# Computational Notebook: A Minibinder for a Four Helix Bundle Protein

The target is a four helix bundle protein from Crocinitomicaceae.

Target sequence: MKPNKEILQAKIDARHYSRELIRDVFQATEHFPKNDPERIASQLRKKVLSASSFLAHGTVKHDVDEQKQDLLIVMGELREVLKFITIAHHLRYATDLEKSKVRNSISNVINALDKLVISLGGFE

Starting binder sequence: MSKVEKYEKEKEEAIKELKEKIEEGKKSGKKLTPKEFLEAMDLYLFAADLAFLIATLKGEDAFEEIKEVEAKLTSEELKYLKEEAKNQYN

Modelled complex:
């Protein structure tokens, strides 16, 4: 199997699941308290949009090191999304189902990113 | 219709719908709600993902195909989306 095909499929999967993650986050946060003093909804939206932006740039760059740098940032932003949805769930802003959907979509993006990073020679 | 032709048609329809949502949002004079922003952002990202898929199937550079999606929007339309994205941080 050619490395380019595996790389391209991983990029397609990561971009697809990133759109699902954005949808899950925005749908969950729509129902959060309107005047949230913890600003959890805005933090979730900011982090998921940041992750999407770095993923979009990282999947179209030609330079392997620049791709890896962007993907590393995506991983960090996804950890922040997971942190904030977990906080939202503890605060009862997010339901069990909403947390589960966001967590599953994060897992799918991370799985695709792991395949992509491995295909690029791994982090070093 | 080939897969590429189908995806190109879906991409064009998504861009057209996106432009309609941008125009509706600007006419309202109100900031987009999170749901309204999601609908617009999803259309843009869907069009970009179709461009990526089309490039992959044709063996072409995805960066160039995605640049063409951006070129379908005016600078004013792109500025509007960027500003509405910032509104979601507040």
């Amino acid at each position: 199997m050619k490395p380019n095909k595996e790389i391209l499929q991983a990029k397609i999967d990561a971009r697809h699941y990133s759109r699902e993650l954005i949808r899950d986050v925005f749908q969950a946060t729509e129902h959060f308290p309107k005047n949230d003093p913890e600003r959890i909804a805005s933090q979730l939206r900011k982090k998921v949009l940041s992750a999407s932006s770095f993923l979009a740039h990282g999947t179209v760059k030609h330079d392997v090191d620049e791709q890896k740098q962007d993907l590393l940032i995506v991983m960090g932003e996804l950890r922040e999304v997971l942190k904030f949805i977990t906080i939202a769930h503890h605060l009862r802003y997010a339901t069990d189902l909403e947390k589960s959907k966001v967590r599953n979509s994060i897992s799918n993006v991370i799985n695709a990113l792991d395949k992509l990073v491995i295909s690029l020679g791994g982090f070093e | 219709m080939s897969k590429v032709e189908k995806y190109e048609k879906e991409k064009e329809e998504a861009i057209k719908e996106l432009k309609e949502k941008i125009e509706e949002g600007k006419k309202s004079g109100k900031k987009l709600t999170p749901k309204e922003f999601l609908e617009a952002m999803d259309l843009y990202l869907f069009a970009a993902d179709l461009a990526f898929l089309i490039a992959t199937l044709k063996g072409e550079d995805a960066f160039e195909e995605i640049k063409e999606v951006e070129a379908k929007l005016t600078s004013e339309e792109l500025k509007y989306l960027k500003e509405e994205a910032k509104n979601q941080y507040n």

Every structure and every binding outcome below comes from a prediction model; none has been measured in the laboratory.

## Design 1: D49W and L53K

Both changes fall on the binder's helix 2. Asp49 forms salt bridges with the target's Arg15 and Arg19 and also rests against Arg19. Leu53, one turn further along, only grazes the target's Ile12. The first change swaps a small acid for a large, uncharged aromatic; the second swaps a greasy side chain for a positively charged one.

Predicted binding is greatly reduced, and the parent sequence stays as it was. The model no longer settles on a placement for the binder, so no new contacts can be read. A likely reason is that Trp49 is too large for its place and brings no negative charge to the two arginines, though Lys53 may share the blame.

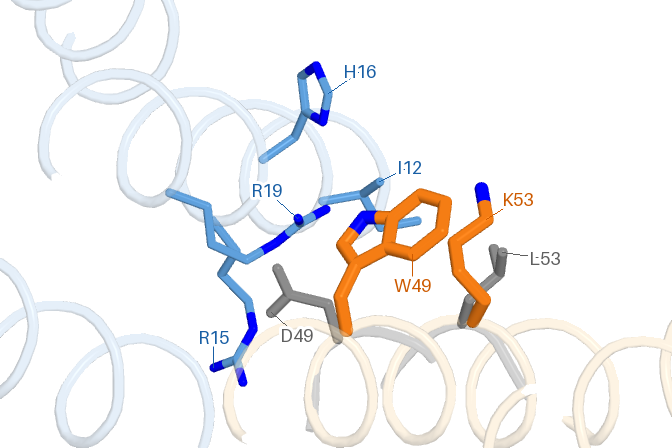
Binder changes D49W and L53K (orange) over the old side chains (gray), laid onto the parent pose, with target residues Ile12, Arg15, His16 and Arg19 in blue. Here and below, any dashes link polar atoms that lie close in one sampled model; a bond that most other predictions lack is treated as absent in the text.

## Design 2: P34W and M41H

Pro34 lies near the start of helix 2 and packs against the target's Arg45. Met41, further along the same helix, has no steady contact with the target. Here position 34 receives a much larger aromatic ring, and position 41 a more polar one.

This design is predicted to bind worse than the parent sequence, which is kept. Its placement on the target is uncertain, so the fate of the Arg45 contact is unknown. The bulk of Trp34 may be hard to fit beside the target, but the two changes cannot be separated.

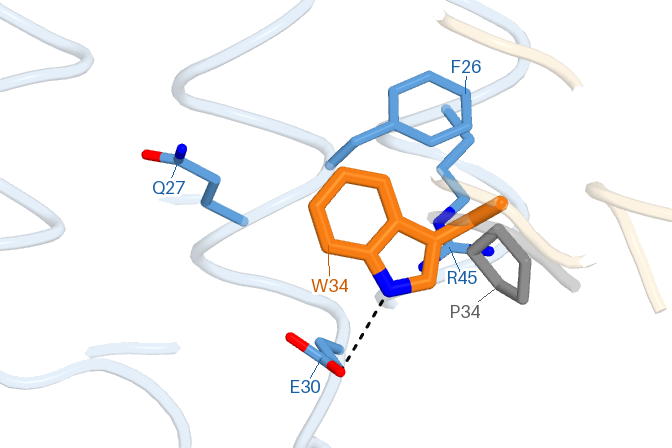
Binder change P34W, with target residues Phe26, Gln27, Glu30 and Arg45.

## Design 3: F52L and T56S

Phe52 on helix 2 touches a broad patch of the target: Leu8, Lys11, Ile12, Arg15, Thr59 and Val60. Thr56, one turn on, packs against Leu8. Both changes trim the side chain while keeping its general character, greasy at 52 and small and polar at 56.

Predicted binding is reduced, and neither change is carried forward. Leu52 now reaches only Leu8. Ser56 still packs on Leu8, and the binder's Leu53 picks up a contact with Ile12. The smaller Leu52 probably covers less of the patch than the phenylalanine did, and the gain at Leu53 does not appear to make up for it.

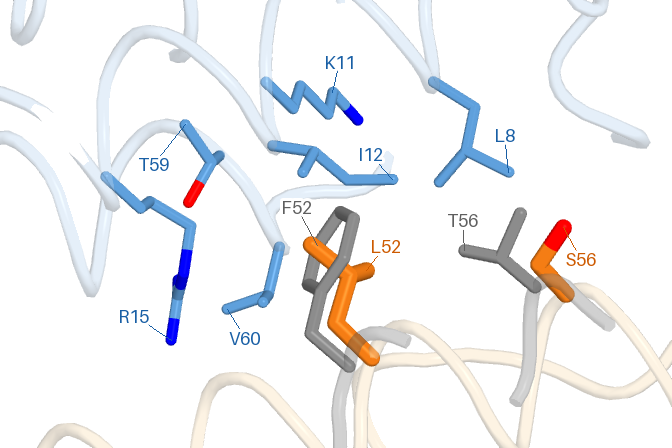
Binder changes F52L and T56S, with target residues Leu8, Lys11, Ile12, Arg15, Thr59 and Val60.

## Design 4: M41I and Y89N

Met41 is the helix 2 residue without a steady target contact; isoleucine is another greasy side chain. Tyr89, on helix 4 near the end of the chain, makes a hydrogen bond from its backbone to the target's Ser42, while its side chain packs on Lys46. Asparagine is smaller and has no ring.

By the model, this design is about as likely to bind as the parent sequence, which remains in place. Asn89 keeps both the backbone hydrogen bond to Ser42 and the contact with Lys46. Ile41 still makes no steady contact, and Leu53 gains one with Ile12. The result fits the idea that a bond made by the backbone can outlast a change of side chain.

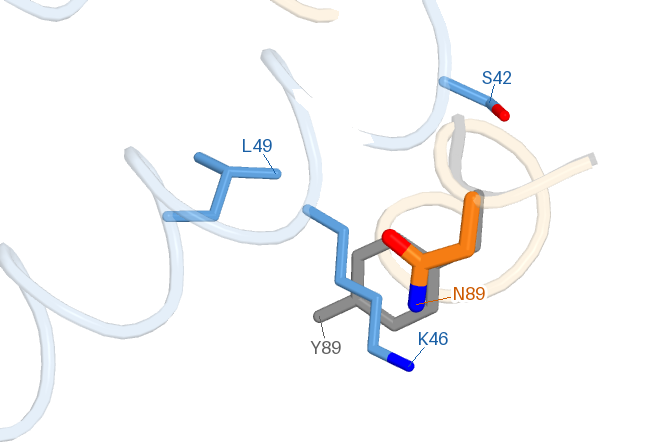
Binder change Y89N, with target residues Ser42, Lys46 and Leu49.

## Design 5: F37M and F46W

Both phenylalanines belong to helix 2. Phe37 packs on the target's Phe26 and Leu49, while Phe46 lightly touches Arg19. Position 37 loses its aromatic ring for a flexible, greasy chain; position 46 keeps an aromatic ring but a larger one.

The prediction falls sharply, and the parent sequence is retained. With no dependable pose, the new contacts are unknown. Methionine may be a poorer partner for Phe26 than an aromatic ring, and Trp46 may be too big; the pairing leaves both possibilities open.

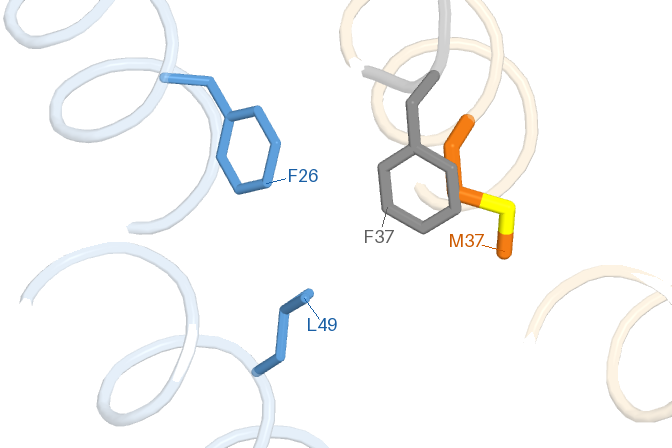
Binder change F37M, laid onto the parent pose, with target residues Phe26 and Leu49.

## Design 6: L38F and L45P

Leu38 sits in the middle of the helix 2 contact surface, against the target's Ile22, Arg23 and Phe26. Leu45, two turns on, packs against Arg19. The first change enlarges a greasy side chain, and the second puts a proline inside the helix.

This design is predicted to bind far worse, and both changes are dropped. The model offers no reliable placement. Proline commonly disrupts the middle of a helix, so L45P is a plausible cause, but a poor fit for Phe38 cannot be excluded.

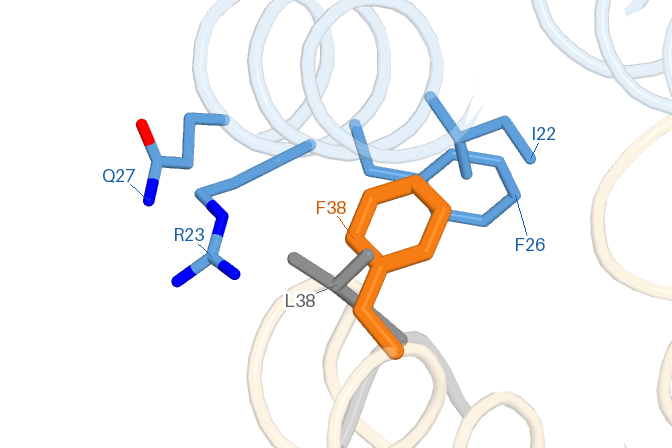
Binder change L38F, laid onto the parent pose, with target residues Ile22, Arg23, Phe26 and Gln27.

## Design 7: T56F and D61Y

Thr56, late in helix 2, packs on the target's Leu8. Asp61, in the loop that follows, forms a hydrogen bond with His62. Both become large aromatics, and position 61 also gives up its negative charge.

Predicted binding is essentially unchanged, so the parent sequence is kept. The pose, however, is different: Phe56 now packs on Ile22 and Phe26, and Tyr61 also packs on Phe26. The new rings probably find greasy partners in this other arrangement, so the result says little about how they would suit the original one.

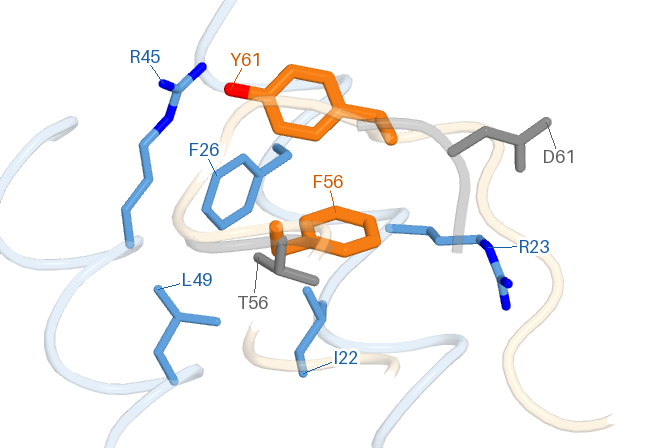
Binder changes T56F and D61Y, with the old binder laid onto the new pose and target residues Ile22, Arg23, Phe26, Arg45 and Leu49.

## Design 8: D42A and F46M

Asp42 on helix 2 forms salt bridges with the target's Arg19 and Arg23. Phe46, one turn along, brushes Arg19. Alanine has no charge, and methionine replaces the aromatic ring with a flexible chain.

Predicted binding drops by a large margin, and the parent sequence stands. No contacts can be assigned with confidence. Losing the acid that faces two arginines is a likely contributor, though F46M comes with it.

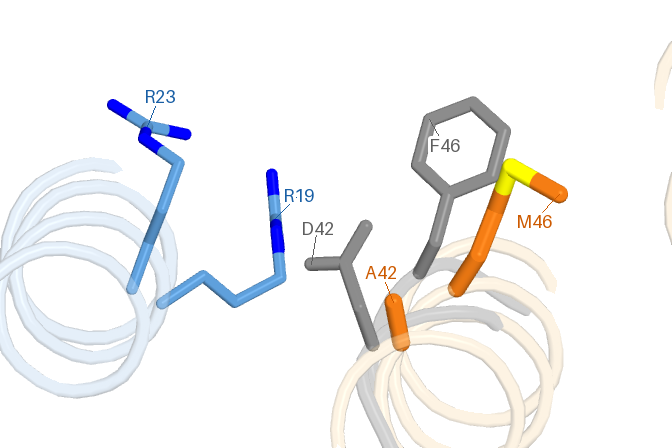
Binder changes D42A and F46M, with target residues Arg19 and Arg23.

## Design 9: F46M and D61Q

The same methionine appears at position 46, where Phe46 lightly touches the target's Arg19. This time it is joined by a change at Asp61, the loop residue hydrogen-bonded to His62. Glutamine is polar but uncharged, and longer than aspartate.

The model again rates the design far less likely to bind, and neither change is kept. The pose is unreliable. F46M is now common to two large losses with different partners, which makes it a suspect without proving its effect. The light contact of Phe46 does not by itself explain so large a drop.

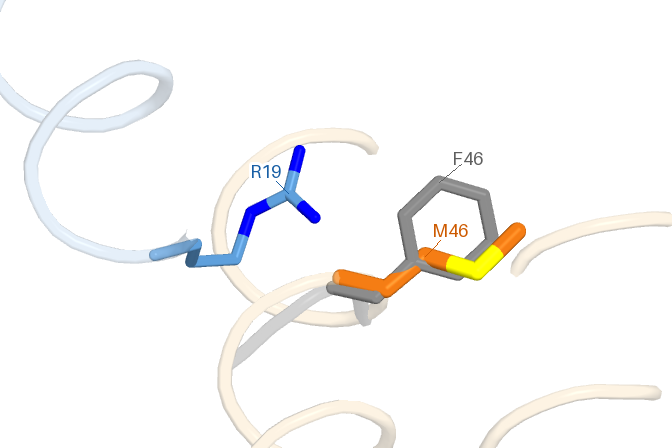
Binder change F46M, laid onto the parent pose, with target residue Arg19.

## Design 10: L38D and Q88R

Leu38 packs against the target's Ile22, Arg23 and Phe26. Gln88, on helix 4, packs on Phe26 and Arg45. One change places a negative charge among those helix 2 contacts; the other adds a positive charge on helix 4.

Predicted binding is much reduced, and the parent sequence remains unchanged. Its contacts cannot be followed into the new design. Asp38 is probably a poor match for the greasy Ile22 and Phe26, while Arg88 would bring a like charge towards Arg45; either could matter.

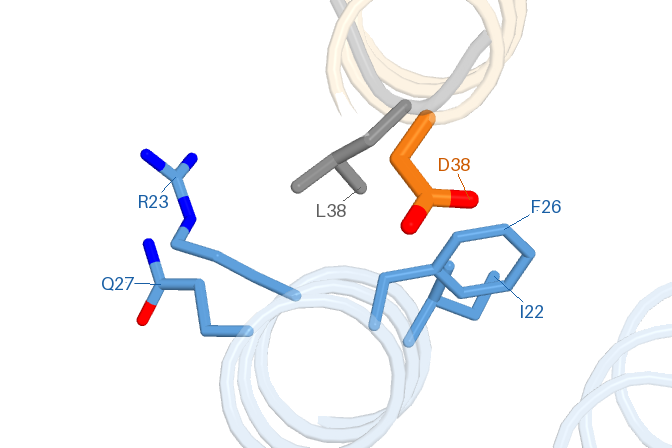
Binder change L38D, laid onto the parent pose, with target residues Ile22, Arg23, Phe26 and Gln27.

## Design 11: P34G and F63A

Pro34 packs on the target's Arg45 from the start of helix 2. Phe63, at the beginning of helix 3, packs on Val60. Both side chains are cut back, to glycine and alanine.

This design is predicted to bind better, and both changes are carried forward into a new parent sequence. Gly34 only skims Phe26 and Arg45, while the small Ala63 still packs on Val60. Gln88 gains a hydrogen bond to Arg45, which may help. The contacts do not show which of the two changes matters more.

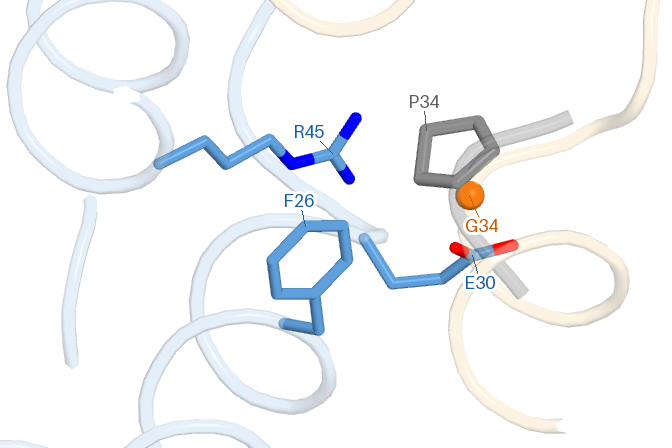
Binder change P34G, with target residues Phe26, Glu30 and Arg45.

## Design 12: F37Y and Y89W

In the new parent sequence, Phe37 still packs on the target's Phe26 and Leu49. Tyr89 keeps its backbone hydrogen bond to Ser42 and packs on Lys46 and Leu49. Tyrosine adds a polar hydroxyl at 37, and tryptophan adds bulk at 89.

Predicted binding is far lower, so the parent sequence is kept. The pose is too uncertain to show what replaces the old contacts. A hydroxyl near greasy Phe26 and Leu49 may be unwelcome, and Trp89 may be too large; the pair does not tell them apart.

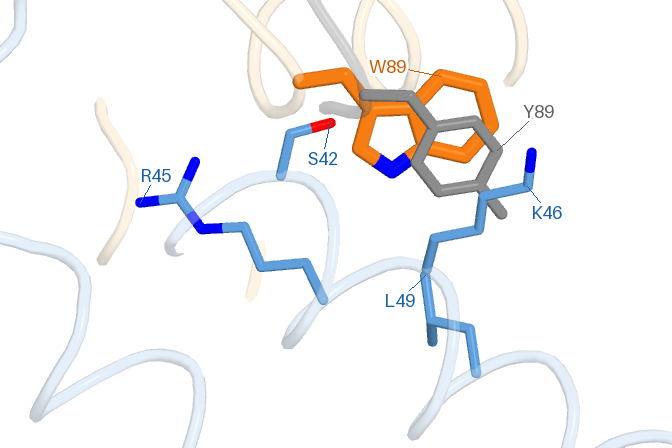
Binder change Y89W, with target residues Ser42, Arg45, Lys46 and Leu49.

## Design 13: A63M and I66Y

Both positions are on helix 3. Ala63 packs on the target's Val60, and Ile66 lightly touches Arg15 and Val60. Each receives a larger side chain.

The design is predicted to bind far worse, and neither change is adopted. No trustworthy contacts emerge. The added bulk may crowd this side of the interface, but which residue would be responsible is unknown.

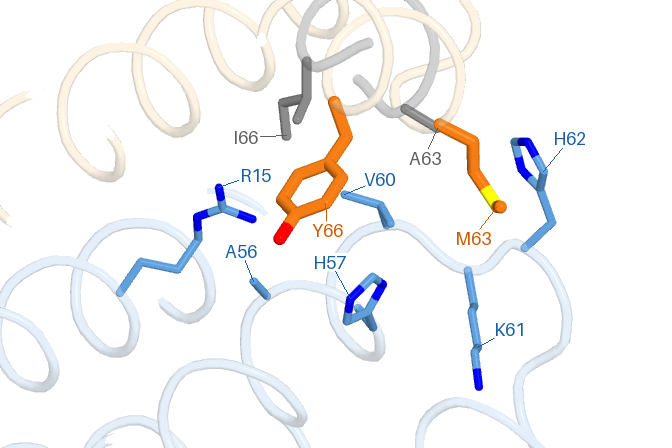
Binder changes A63M and I66Y, with target residues Arg15, Ala56, His57, Val60, Lys61 and His62.

## Design 14: D49E and A63S

Asp49 holds salt bridges to the target's Arg15 and Arg19, and Ala63 packs on Val60. Glutamate keeps the negative charge on a longer side chain. Serine stays small but adds a hydroxyl.

Predicted binding falls heavily, and the parent sequence is unchanged. The model finds no secure placement. Charge is preserved at 49, so the extra length of Glu49 is one possible cause; the polar Ser63 beside Val60 is another.

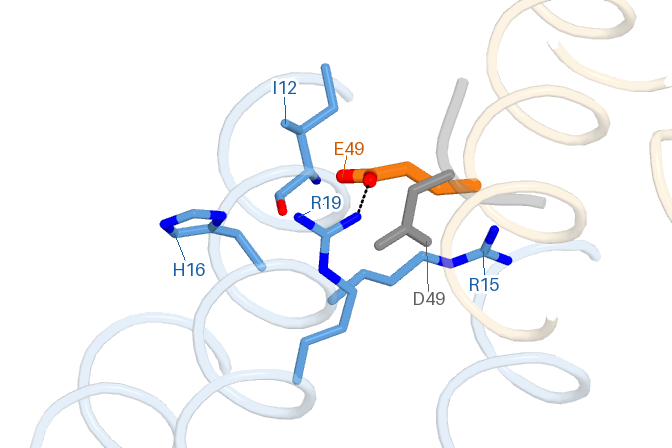
Binder change D49E, with target residues Ile12, Arg15, His16 and Arg19.

## Design 15: D49E and D61Y

Glutamate is again placed at 49, opposite the target's Arg15 and Arg19. Its partner now is tyrosine at 61, replacing the loop aspartate that hydrogen-bonds to His62.

By the model, this design too is much less likely to bind, and both changes are set aside. Its contacts are undetermined. D49E now accompanies two large losses, which strengthens the suspicion that the longer acid fits poorly, but neither design tests it alone.

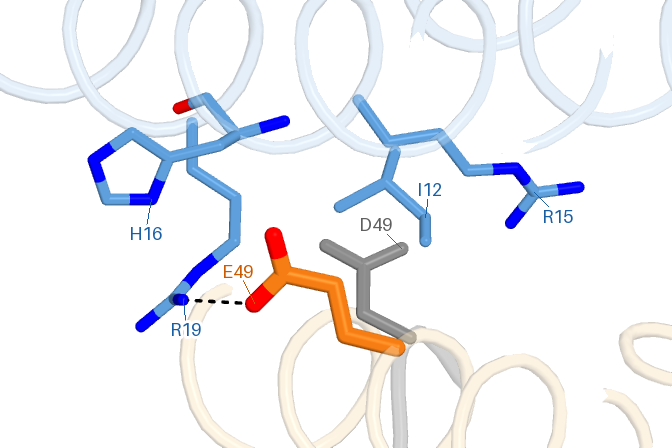
Binder change D49E, here paired with D61Y, with target residues Ile12, Arg15, His16 and Arg19.

## Design 16: I66V and Y89V

Ile66 on helix 3 lightly touches the target's Arg15 and Val60. Tyr89 on helix 4 makes its backbone hydrogen bond to Ser42 and packs on Lys46 and Leu49. Both become valine, a slight trim at 66 and a large one at 89.

Predicted binding is greatly improved, and both changes enter the parent sequence. Val66 keeps the same light touch. Val89 makes backbone hydrogen bonds to both Arg39 and Ser42 and packs on Arg45 and Lys46, giving up Leu49. The additional backbone bond may contribute, but the share owed to each change is not known.

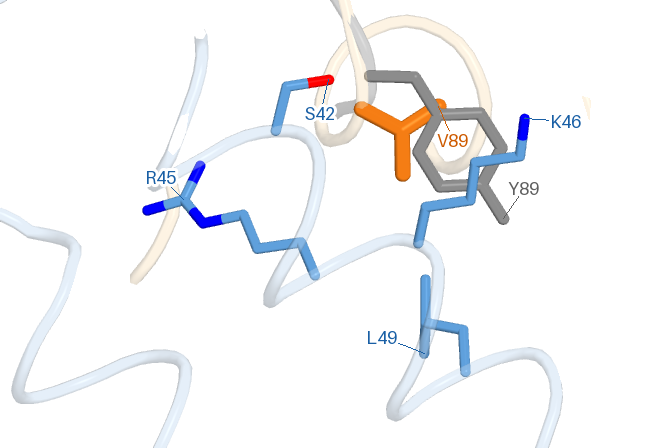
Binder change Y89V, with target residues Ser42, Arg45, Lys46 and Leu49.

## The best design

The last design is the best by prediction, and is modelled to bind far better than the start. It carries four changes: P34G, F63A, I66V and Y89V.

Final binder sequence: MSKVEKYEKEKEEAIKELKEKIEEGKKSGKKLTGKEFLEAMDLYLFAADLAFLIATLKGEDAAEEVKEVEAKLTSEELKYLKEEAKNQVN

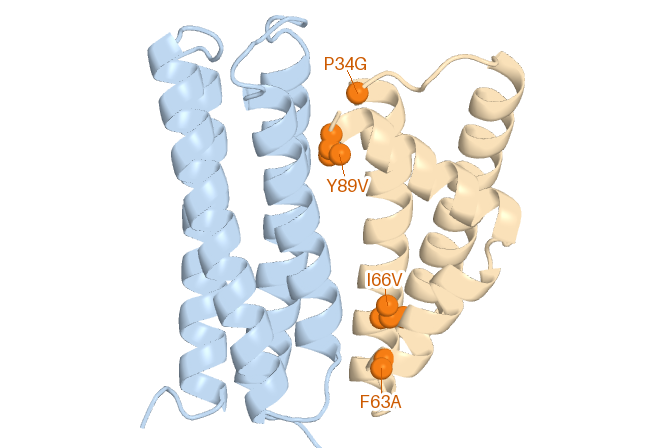
The whole final complex, with the target in pale blue, the binder in pale orange and the side chains that differ from the start as orange spheres.

## What this target wants from a binder

The predictions favor a helix 2 that sets acids against the target's arginines and greasy side chains against its greasy patches. Asp42 faces Arg19 and Arg23, and Asp49 faces Arg15 and Arg19. Removing the charge at either position coincides with a large predicted loss. At 49 even glutamate does, twice, so aspartate looks like the safer choice, although every test included a second change.

Between and around those acids, the model favors keeping Phe37 and Leu38 against Phe26, Leu45 and Phe46 near Arg19, and Phe52 across the patch from Lys11 to Val60. All the replacements tried at these positions accompany poorer predictions, but none was tested alone. A proline within this helix is best avoided.

At the edges, smaller side chains fare better. Glycine at 34, alanine at 63 and valine at 66 and 89 all belong to the best design, whereas designs with tryptophan at 34 or 89, methionine at 63 or tyrosine at 66 are predicted to be worse. Small size may not be enough at 63, where serine also appears in a losing pair. Position 89 seems to need its backbone bond to Ser42 more than any one side chain, since asparagine leaves the prediction level and valine comes with a large gain. Gln88 is worth keeping for its contacts with Phe26 and Arg45.

Positions 56 and 61 are less settled: large aromatics there leave the prediction unchanged, but only by shifting the pose. Keeping Thr56 near Leu8 and Asp61 bonded to His62 preserves the arrangement on which the best prediction rests.